# Tuning a minibinder against a family I36 peptidase inhibitor

The target is a peptidase inhibitor of family I36 from Sinosporangium, or possibly one domain of it, and the binder is a 76-residue miniprotein. All structures and binding outcomes here come from computer prediction, and none from an assay.

Target sequence: MKLKKWAGMFSAATLLTAGALAGMAGTAHAIPEQCSTTQNGPSSATSYCATGTGQHRVVVAFVHANPWIGIGVIEGPWADVGSSSTINVLGTIRHVTILKR

Starting design: DEYYYLLKGYKYTKKDGDNELFKELSLERSEDGIYRVEFNLEAKYESEYYYYEVEEDFDNEEDALEKFEFLVSIIQ

Computed backbone of the complex, before any changes:
């Protein structure tokens, strides 16, 4: 796993909060922080961010219940920090992730 | 409107009578250096329609390519 993945999609765990790199991203956009994803069941998942500002949404890859269709990817609704984004799919979830803005 | 250049992409099309399936995964770059990974799925199956779309932008090619290759690995 590459550490650079974290640099491009900050949850702002630590380093970005200092703005030590004089990174322009730190002033332009506040981002949801302390985020988690939960798989509520085989066909349901949720994202939640406790702090920060902005919005987040759950994103899932799933095996469609109709095998003729195969694997799809879908997003839940955008949710504010402090609120949850939940998606239910017609199939079985294989991966859960989060998108922030 | 910003113009995007396709860097890599996969398309899959399947038809069986009136049933149709289209999937597309793409990695694109704008003139401003924004990289976009996009997944599209459109299906018609026994008179039902399905549409799924996901799009994510990155400020660098390395992270975008990593995401693109990850999606390639799981949608095969």
């Amino acid at each position: 796993m590459k550490l650079k993945k974290w640099a491009g999609m900050f949850s702002a765990a630590t380093l970005l909060t200092a703005g030590a790199l004089a990174g322009m991203a730190g002033t332009a956009h506040a981002i949801p922080e302390q985020c988690s994803t939960t798989q509520n069941g085989p066909s349901s998942a949720t994202s939640y961010c406790a702090t920060g500002t902005g919005q987040h949404r759950v994103v899932v890859a799933f095996v469609h219940a109709n095998p003729w269709i195969g694997i799809g990817v879908i997003e839940g609704p955008w949710a504010d920090v402090g609120s949850s984004s939940t998606i239910n799919v017609l199939g079985t979830i294989r991966h859960v992730t989060i998108l922030k803005r | 409107d910003e113009y995007y250049y396709l860097l890599k992409g996969y398309k899959y099309t399947k038809k069986d009578g009136d049933n149709e399936l289209f999937k597309e995964l793409s990695l694109e770059r704008s003139e401003d250096g924004i990289y976009r990974v996009e997944f599209n799925l459109e299906a018609k199956y026994e008179s039902e329609y399905y549409y799924y779309e996901v799009e994510e932008d990155f400020d660098n090619e390395e992270d975008a390519l990593e995401k693109f290759e990850f999606l390639v690995s799981i949608i095969q």

The starting binder presents four strands and a helix to the target. Its K14, N19, L21, L41, A43, Y45 and Y50 gather around a short target helix containing W68 and I69, while its K14 and K23 hydrogen bond to the target backbone there. Binder F39, Y52 and V54 lie along the target strand from G72 to E75, with Y52 also reaching target F62 and H64. Further across, binder E56 meets target L99, and binder helix residues F70 and I74 rest on target H95.

Each trial mutates the template, meaning the best design so far, and is compared with it.

## Trial 1: F39L/Y52Q

With F39L/Y52Q, predicted binding is much weaker. In the template, binder F39 covers target G72 and V73, while binder Y52 lies against target F62, H64 and I74 and hydrogen bonds to H64. The variant has no reliable pose from which to read new contacts. Removing two aromatic rings may leave the target strand poorly covered, but either mutation could be responsible.

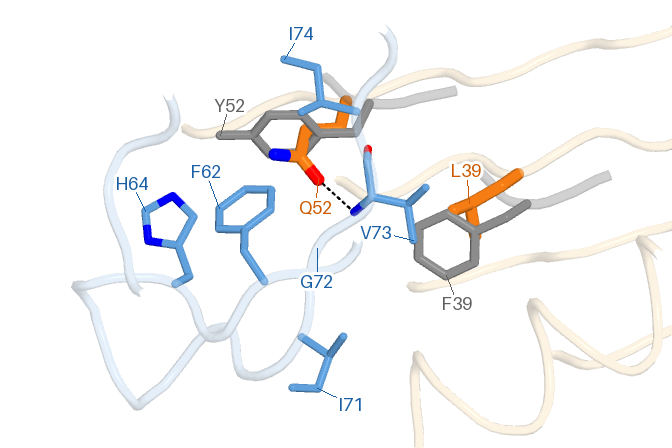
Binder F39L and Y52Q near target F62, H64 and I71 to I74, with old side chains in gray, new ones in orange and target residues in blue. In every panel, a dashed line is a polar contact in that particular model; a bond that most other predictions lack is treated as absent in the text.

## Trial 2: N19V/L21V

N19V/L21V is expected to be a much weaker binder. Both original side chains, on the binder's second strand, touch target W68, and L21 also reaches target I69. The variant cannot be placed with confidence. Valine suits a strand but is short, so the pair may fail to enclose this hydrophobic patch.

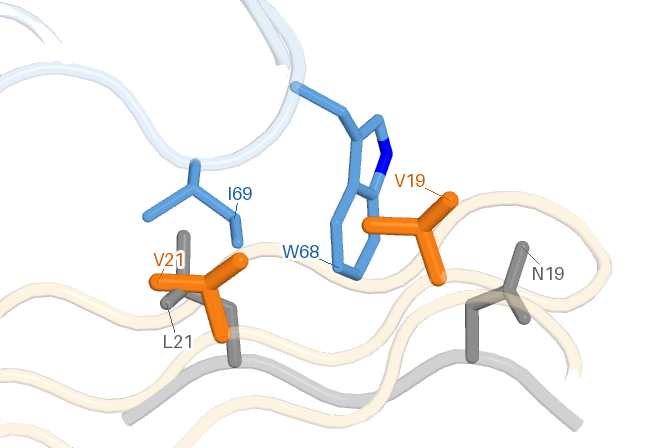
Binder N19V and L21V beside target W68 and I69.

## Trial 3: K14R

K14R leaves predicted binding essentially unchanged. Although the pose moves, arginine does what lysine did from the first strand, lying against target W68 and hydrogen bonding to its backbone. A long chain ending in a hydrogen bond donor seems sufficient in either form. The starting design remains the template.

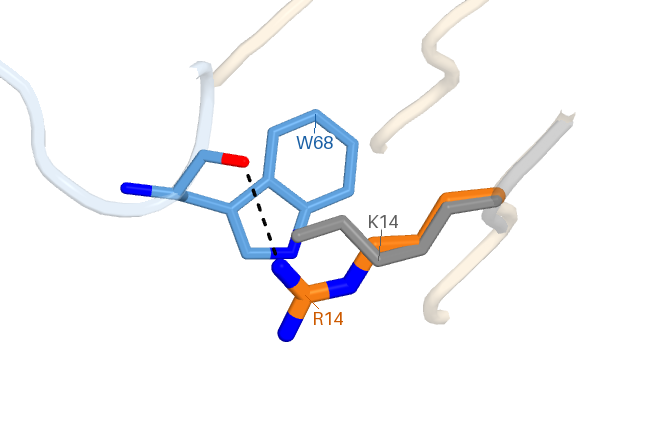
Binder K14R beside target W68.

## Trial 4: E55R

Predicted binding is improved by E55R. On the binder's fourth strand, the glutamate only grazes target E75 and L99, and the arginine only grazes E75. Reversing the charge near an acidic target residue plausibly eases repulsion, though R55 forms no salt bridge. The pose also adjusts, bringing binder I74 against target V73. E55R joins the template.

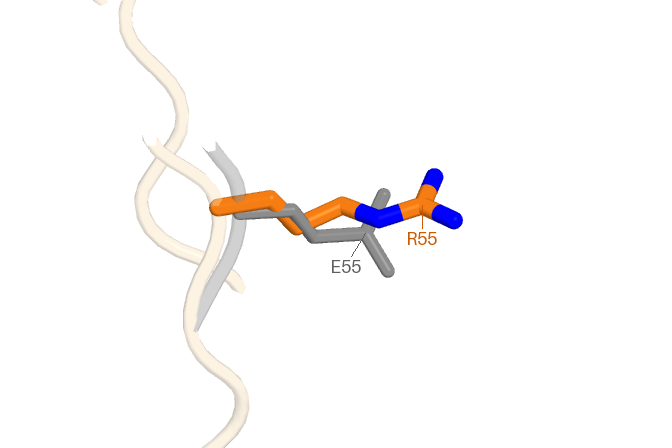
Binder E55R, with no target residue close enough to be drawn.

## Trial 5: Y12N/K23Q

For Y12N/K23Q, predicted binding is reduced. Binder position 12 has no consistent target contact with either residue. Binder K23 hydrogen bonds to the backbone of target I69 and I71, whereas glutamine merely brushes I71. The shifted pose also loses a salt bridge between binder K67 and target E75. Losing lysine's backbone bonds is a likely cause, although Y12N could contribute.

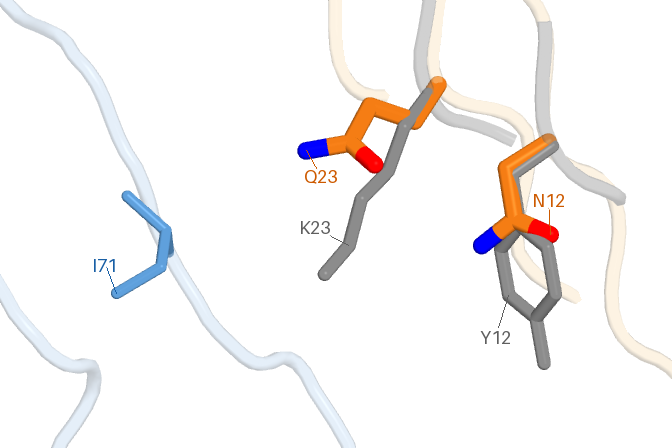
Binder Y12N and K23Q, with target I71.

## Trial 6: K14M/F70Y

K14M/F70Y makes predicted binding much weaker. Binder M14 still lies against target W68, but its side chain cannot donate the backbone hydrogen bond. On the binder helix, F70 rests on target T97, while tyrosine instead meets target W6, M9 and F10 in an altered pose. The missing bond, the relocated ring or both may account for the drop.

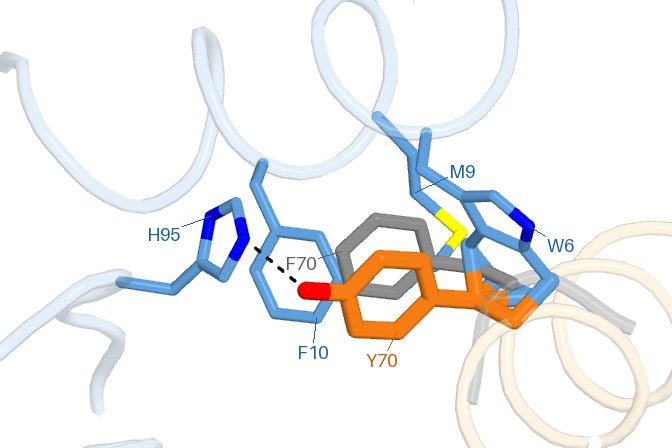
Binder F70Y with target W6, M9, F10 and H95.

## Trial 7: E53S

E53S is expected to be a weaker binder. The glutamate, on the fourth strand, has no lasting target contact, and serine only skims target V73, I74 and E75. As the pose shifts, binder E56 gains contact with target L99, while binder K67 loses both L99 and its salt bridge to target E75. The cost therefore seems indirect, arising from how the neighbors settle.

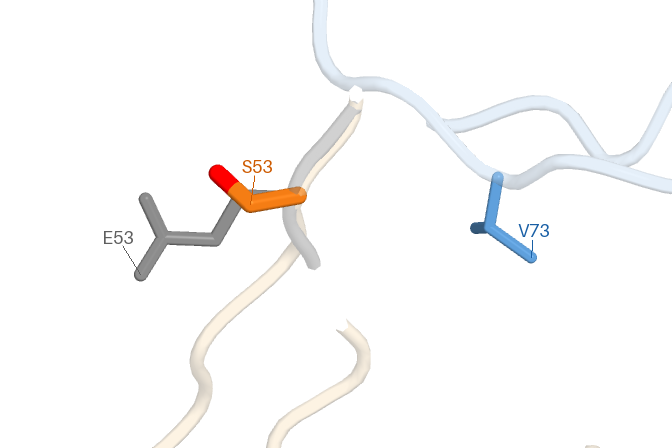
Binder E53S near target V73.

## Trial 8: K11E/N19D/K23R/S73N

Predicted binding is weaker with K11E/N19D/K23R/S73N. Binder E11 sits more firmly against target W6 than lysine did, binder D19 keeps the contact with target W68, and binder position 73 stays clear of the target. Binder R23 only brushes target I71, losing lysine's backbone hydrogen bonds despite keeping its charge. The salt bridge from binder K67 goes too. The echo of trial 5 suggests that lysine's geometry matters at position 23, though neither trial isolates it.

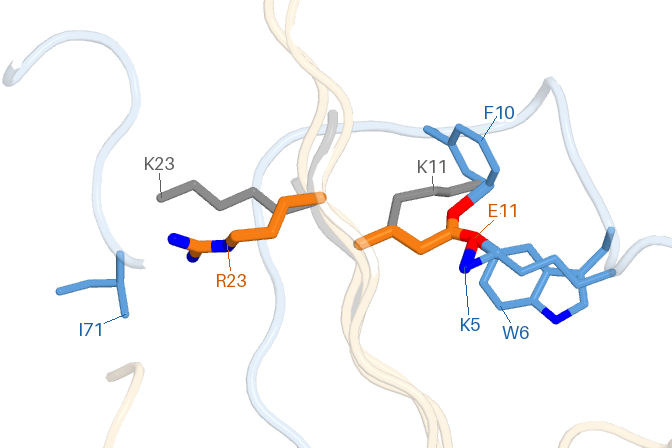
Binder K11E and K23R with target K5, W6, F10 and I71.

## Trial 9: D16L/E20M/Y45T/V72W

The D16L/E20M/Y45T/V72W variant is expected to be a far weaker binder. In the template, binder D16 and E20 lie at the fringe of target W68, binder V72 has no regular target contact, and binder Y45 rests on target N66 and W68. No dependable pose emerges for the variant. Threonine probably cannot cover what the tyrosine ring does, but the three added hydrophobic residues could also disturb the binder.

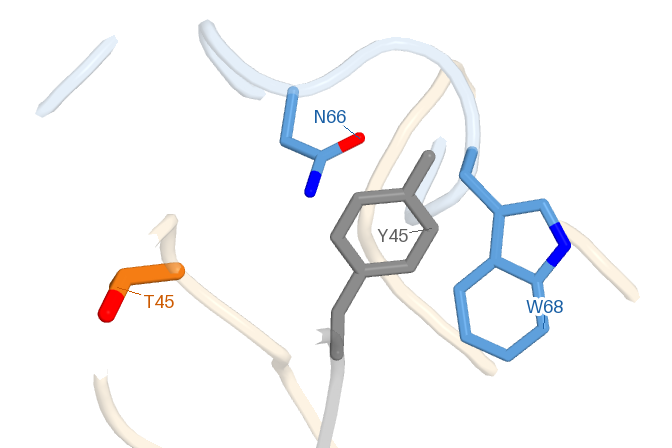
Binder Y45T beside target N66 and W68.

## Trial 10: D16E

D16E reduces predicted binding. Aspartate on the binder's first strand hardly reaches target W68, whereas the longer glutamate lies against it and forms a hydrogen bond, with some movement of the pose. These contacts do not explain the loss, and they show that a new hydrogen bond is no guarantee of a better design.

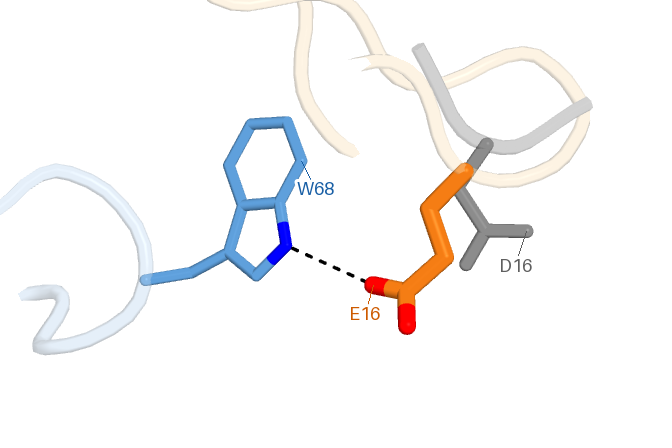
Binder D16E beside target W68.

## Trial 11: Y45F

Predicted binding is weaker with Y45F. Phenylalanine on the third strand keeps tyrosine's contacts with target N66 and W68. The pose shifts, however, separating binder K67 from target E75 and binder I74 from target V73. Only a hydroxyl has been removed, so that polar tip may help the ring settle in this position.

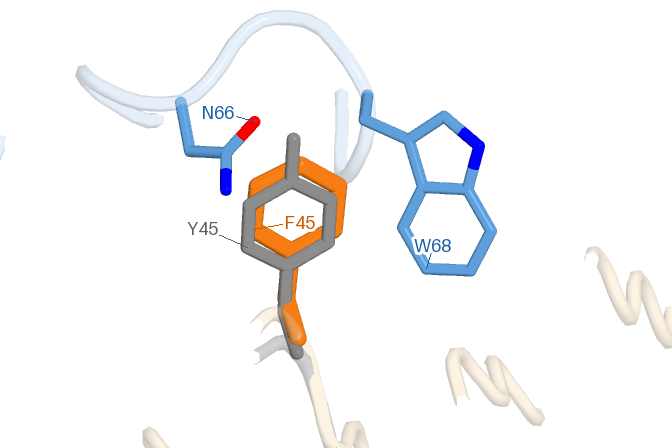
Binder Y45F beside target N66 and W68.

## Trial 12: E53S/K67F

E53S/K67F is expected to be a stronger binder. Binder S53 again makes only glancing contact, here with target V73 and I74. On the helix, F67 gives up lysine's salt bridge to target E75 but keeps target L99 and also meets target V59. In the new pose, binder E56 forms a salt bridge with target R57 and lies against target E75 and L99.

Because E53S alone reduces predicted binding, the gain points to K67F, at least alongside serine. An aromatic ring plausibly suits these hydrophobic target side chains better than lysine does. Both mutations enter the template.

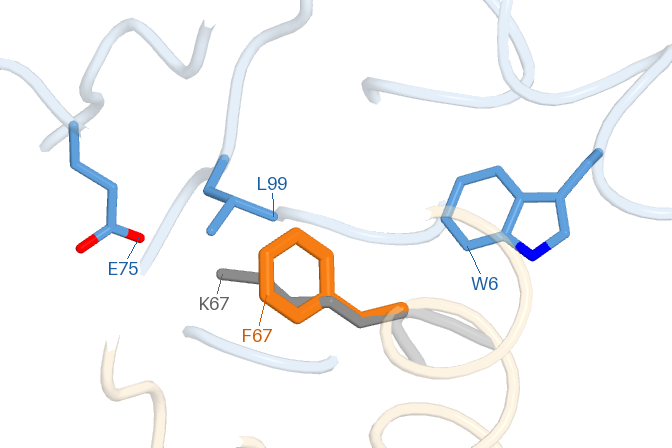
Binder K67F with target W6, E75 and L99.

## Trial 13: I74V

With I74V, predicted binding is stronger. Both side chains reach from the binder helix to target A61 and H95. The pose adjusts so that binder D16 gains contact with target W68 while binder L21 loses it. Trimming one carbon may let the helix seat more comfortably, though the contacts offer no clear explanation. I74V is carried forward.

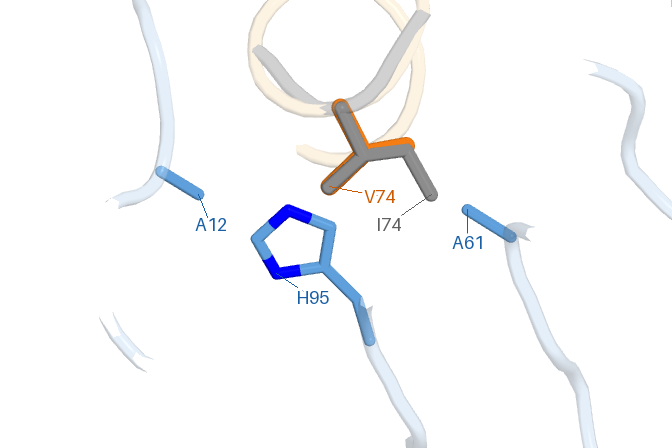
Binder I74V with target A12, A61 and H95.

## Trial 14: Y5N/E56G

Predicted binding is about the same for Y5N/E56G. Binder position 5 remains away from the target. Glycine at 56 gives up the salt bridge to target R57 and most contact with target L99, but also removes a negative charge beside target E75. Meanwhile, the backbone of binder R55 gains a hydrogen bond to E75, and binder V54 replaces F67 against target V59. These gains and losses may cancel. The template stays as it is.

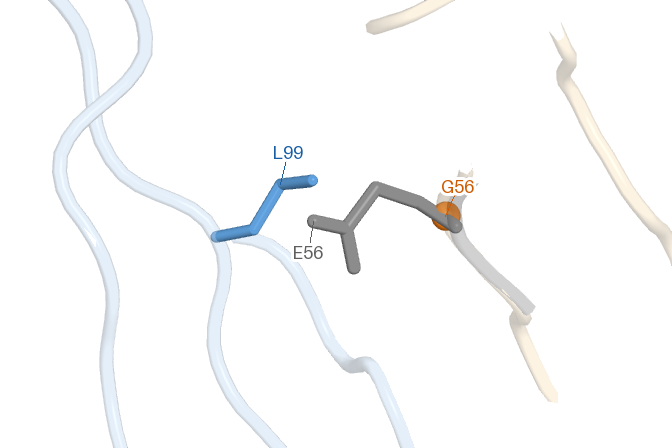
Binder E56G near target L99.

## Trial 15: E56Y

E56Y sharply reduces predicted binding. Tyrosine loses the salt bridge to target R57 and instead lies against target W78, L99 and R101, hydrogen bonding to the backbone of target K100. The pose shifts, and binder F67 leaves target V59. Since the glycine variant tolerates losing the same salt bridge and V59 contact, the likelier problem is a bulky ring forcing a poorer overall fit.

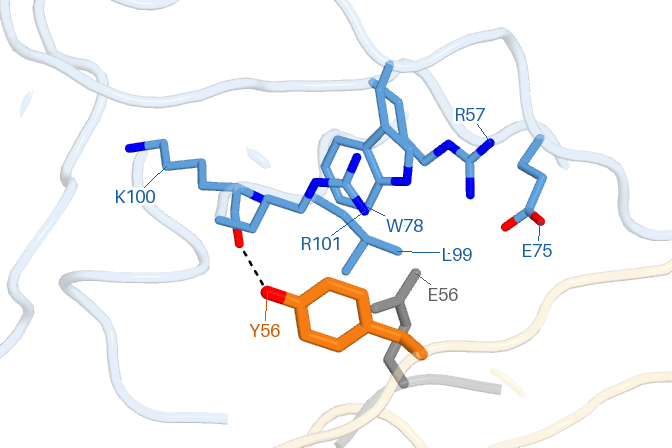
Binder E56Y with target R57, E75, W78, L99, K100 and R101.

## Trial 16: K14R/Y52D/A64G/F70L

Predicted binding is improved with K14R/Y52D/A64G/F70L. Binder R14 preserves the interactions with target W68, and binder position 64 stays out of the interface. Binder D52 no longer lies flat against target H64, yet keeps the hydrogen bond to it and the contacts with target F62 and I74. Binder L70 covers target H95 and T97, as phenylalanine did. In the adjusted pose, binder Y50 leaves H64 and hydrogen bonds to target N66, and binder L21 returns to W68.

Aspartate is a natural partner for histidine, and smaller side chains may allow a closer fit, but the gain cannot be assigned to one mutation. All four are kept.

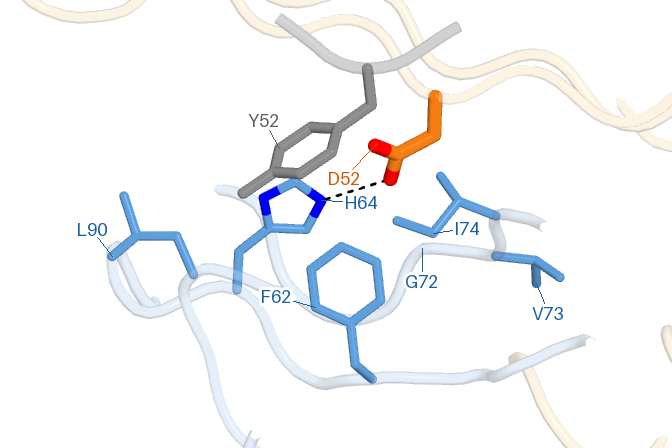
Binder Y52D with target F62, H64, G72, V73, I74 and L90.

## The final design

The trial 16 variant is the best overall, carrying K14R/Y52D/E53S/E55R/A64G/K67F/F70L/I74V. Its interface is modelled with confidence, and it is expected to be a much stronger binder than the starting design.

Final design: DEYYYLLKGYKYTRKDGDNELFKELSLERSEDGIYRVEFNLEAKYESEYYYDSVREDFDNEEDGLEFFELLVSVIQ

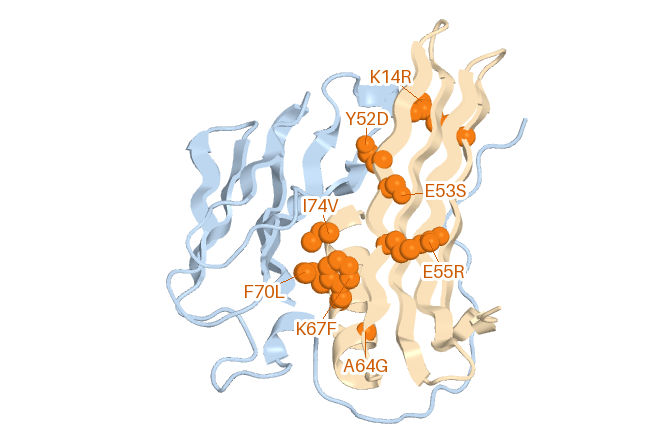
The whole final complex, with the target in pale blue, the binder in pale orange and side chains that differ from the start as orange spheres.

## What this target wants from a binder

Around target W68 and I69, the predictions favor hydrophobic cover combined with hydrogen bonds to the backbone. Binder L21, L41, Y45 and Y50 supply the cover, with N19 alongside W68. Position 14 accepts lysine or arginine, while lysine appears preferable at 23. Tyrosine fares better than phenylalanine at 45, and aspartate better than glutamate at 16.

Along the target strand from G72 to E75, the favored designs retain binder F39 and V54. Position 52 hydrogen bonds to target H64 and need not be aromatic, since aspartate serves there. Near target E75, arginine is preferred to glutamate at binder position 55.

On the binder helix, the predictions favor hydrophobic side chains of suitable size: F67 against target V59 and L99, L70 against H95 and T97, and V74 against A61 and H95.

They argue against a bulky ring at binder position 56, and against serine at 53 without F67. With less certainty, because the mutations come in groups, they also disfavor giving up the backbone hydrogen bonds from 14 and 23, placing tyrosine at 70, and shrinking the side chains at 21, 39 and 45.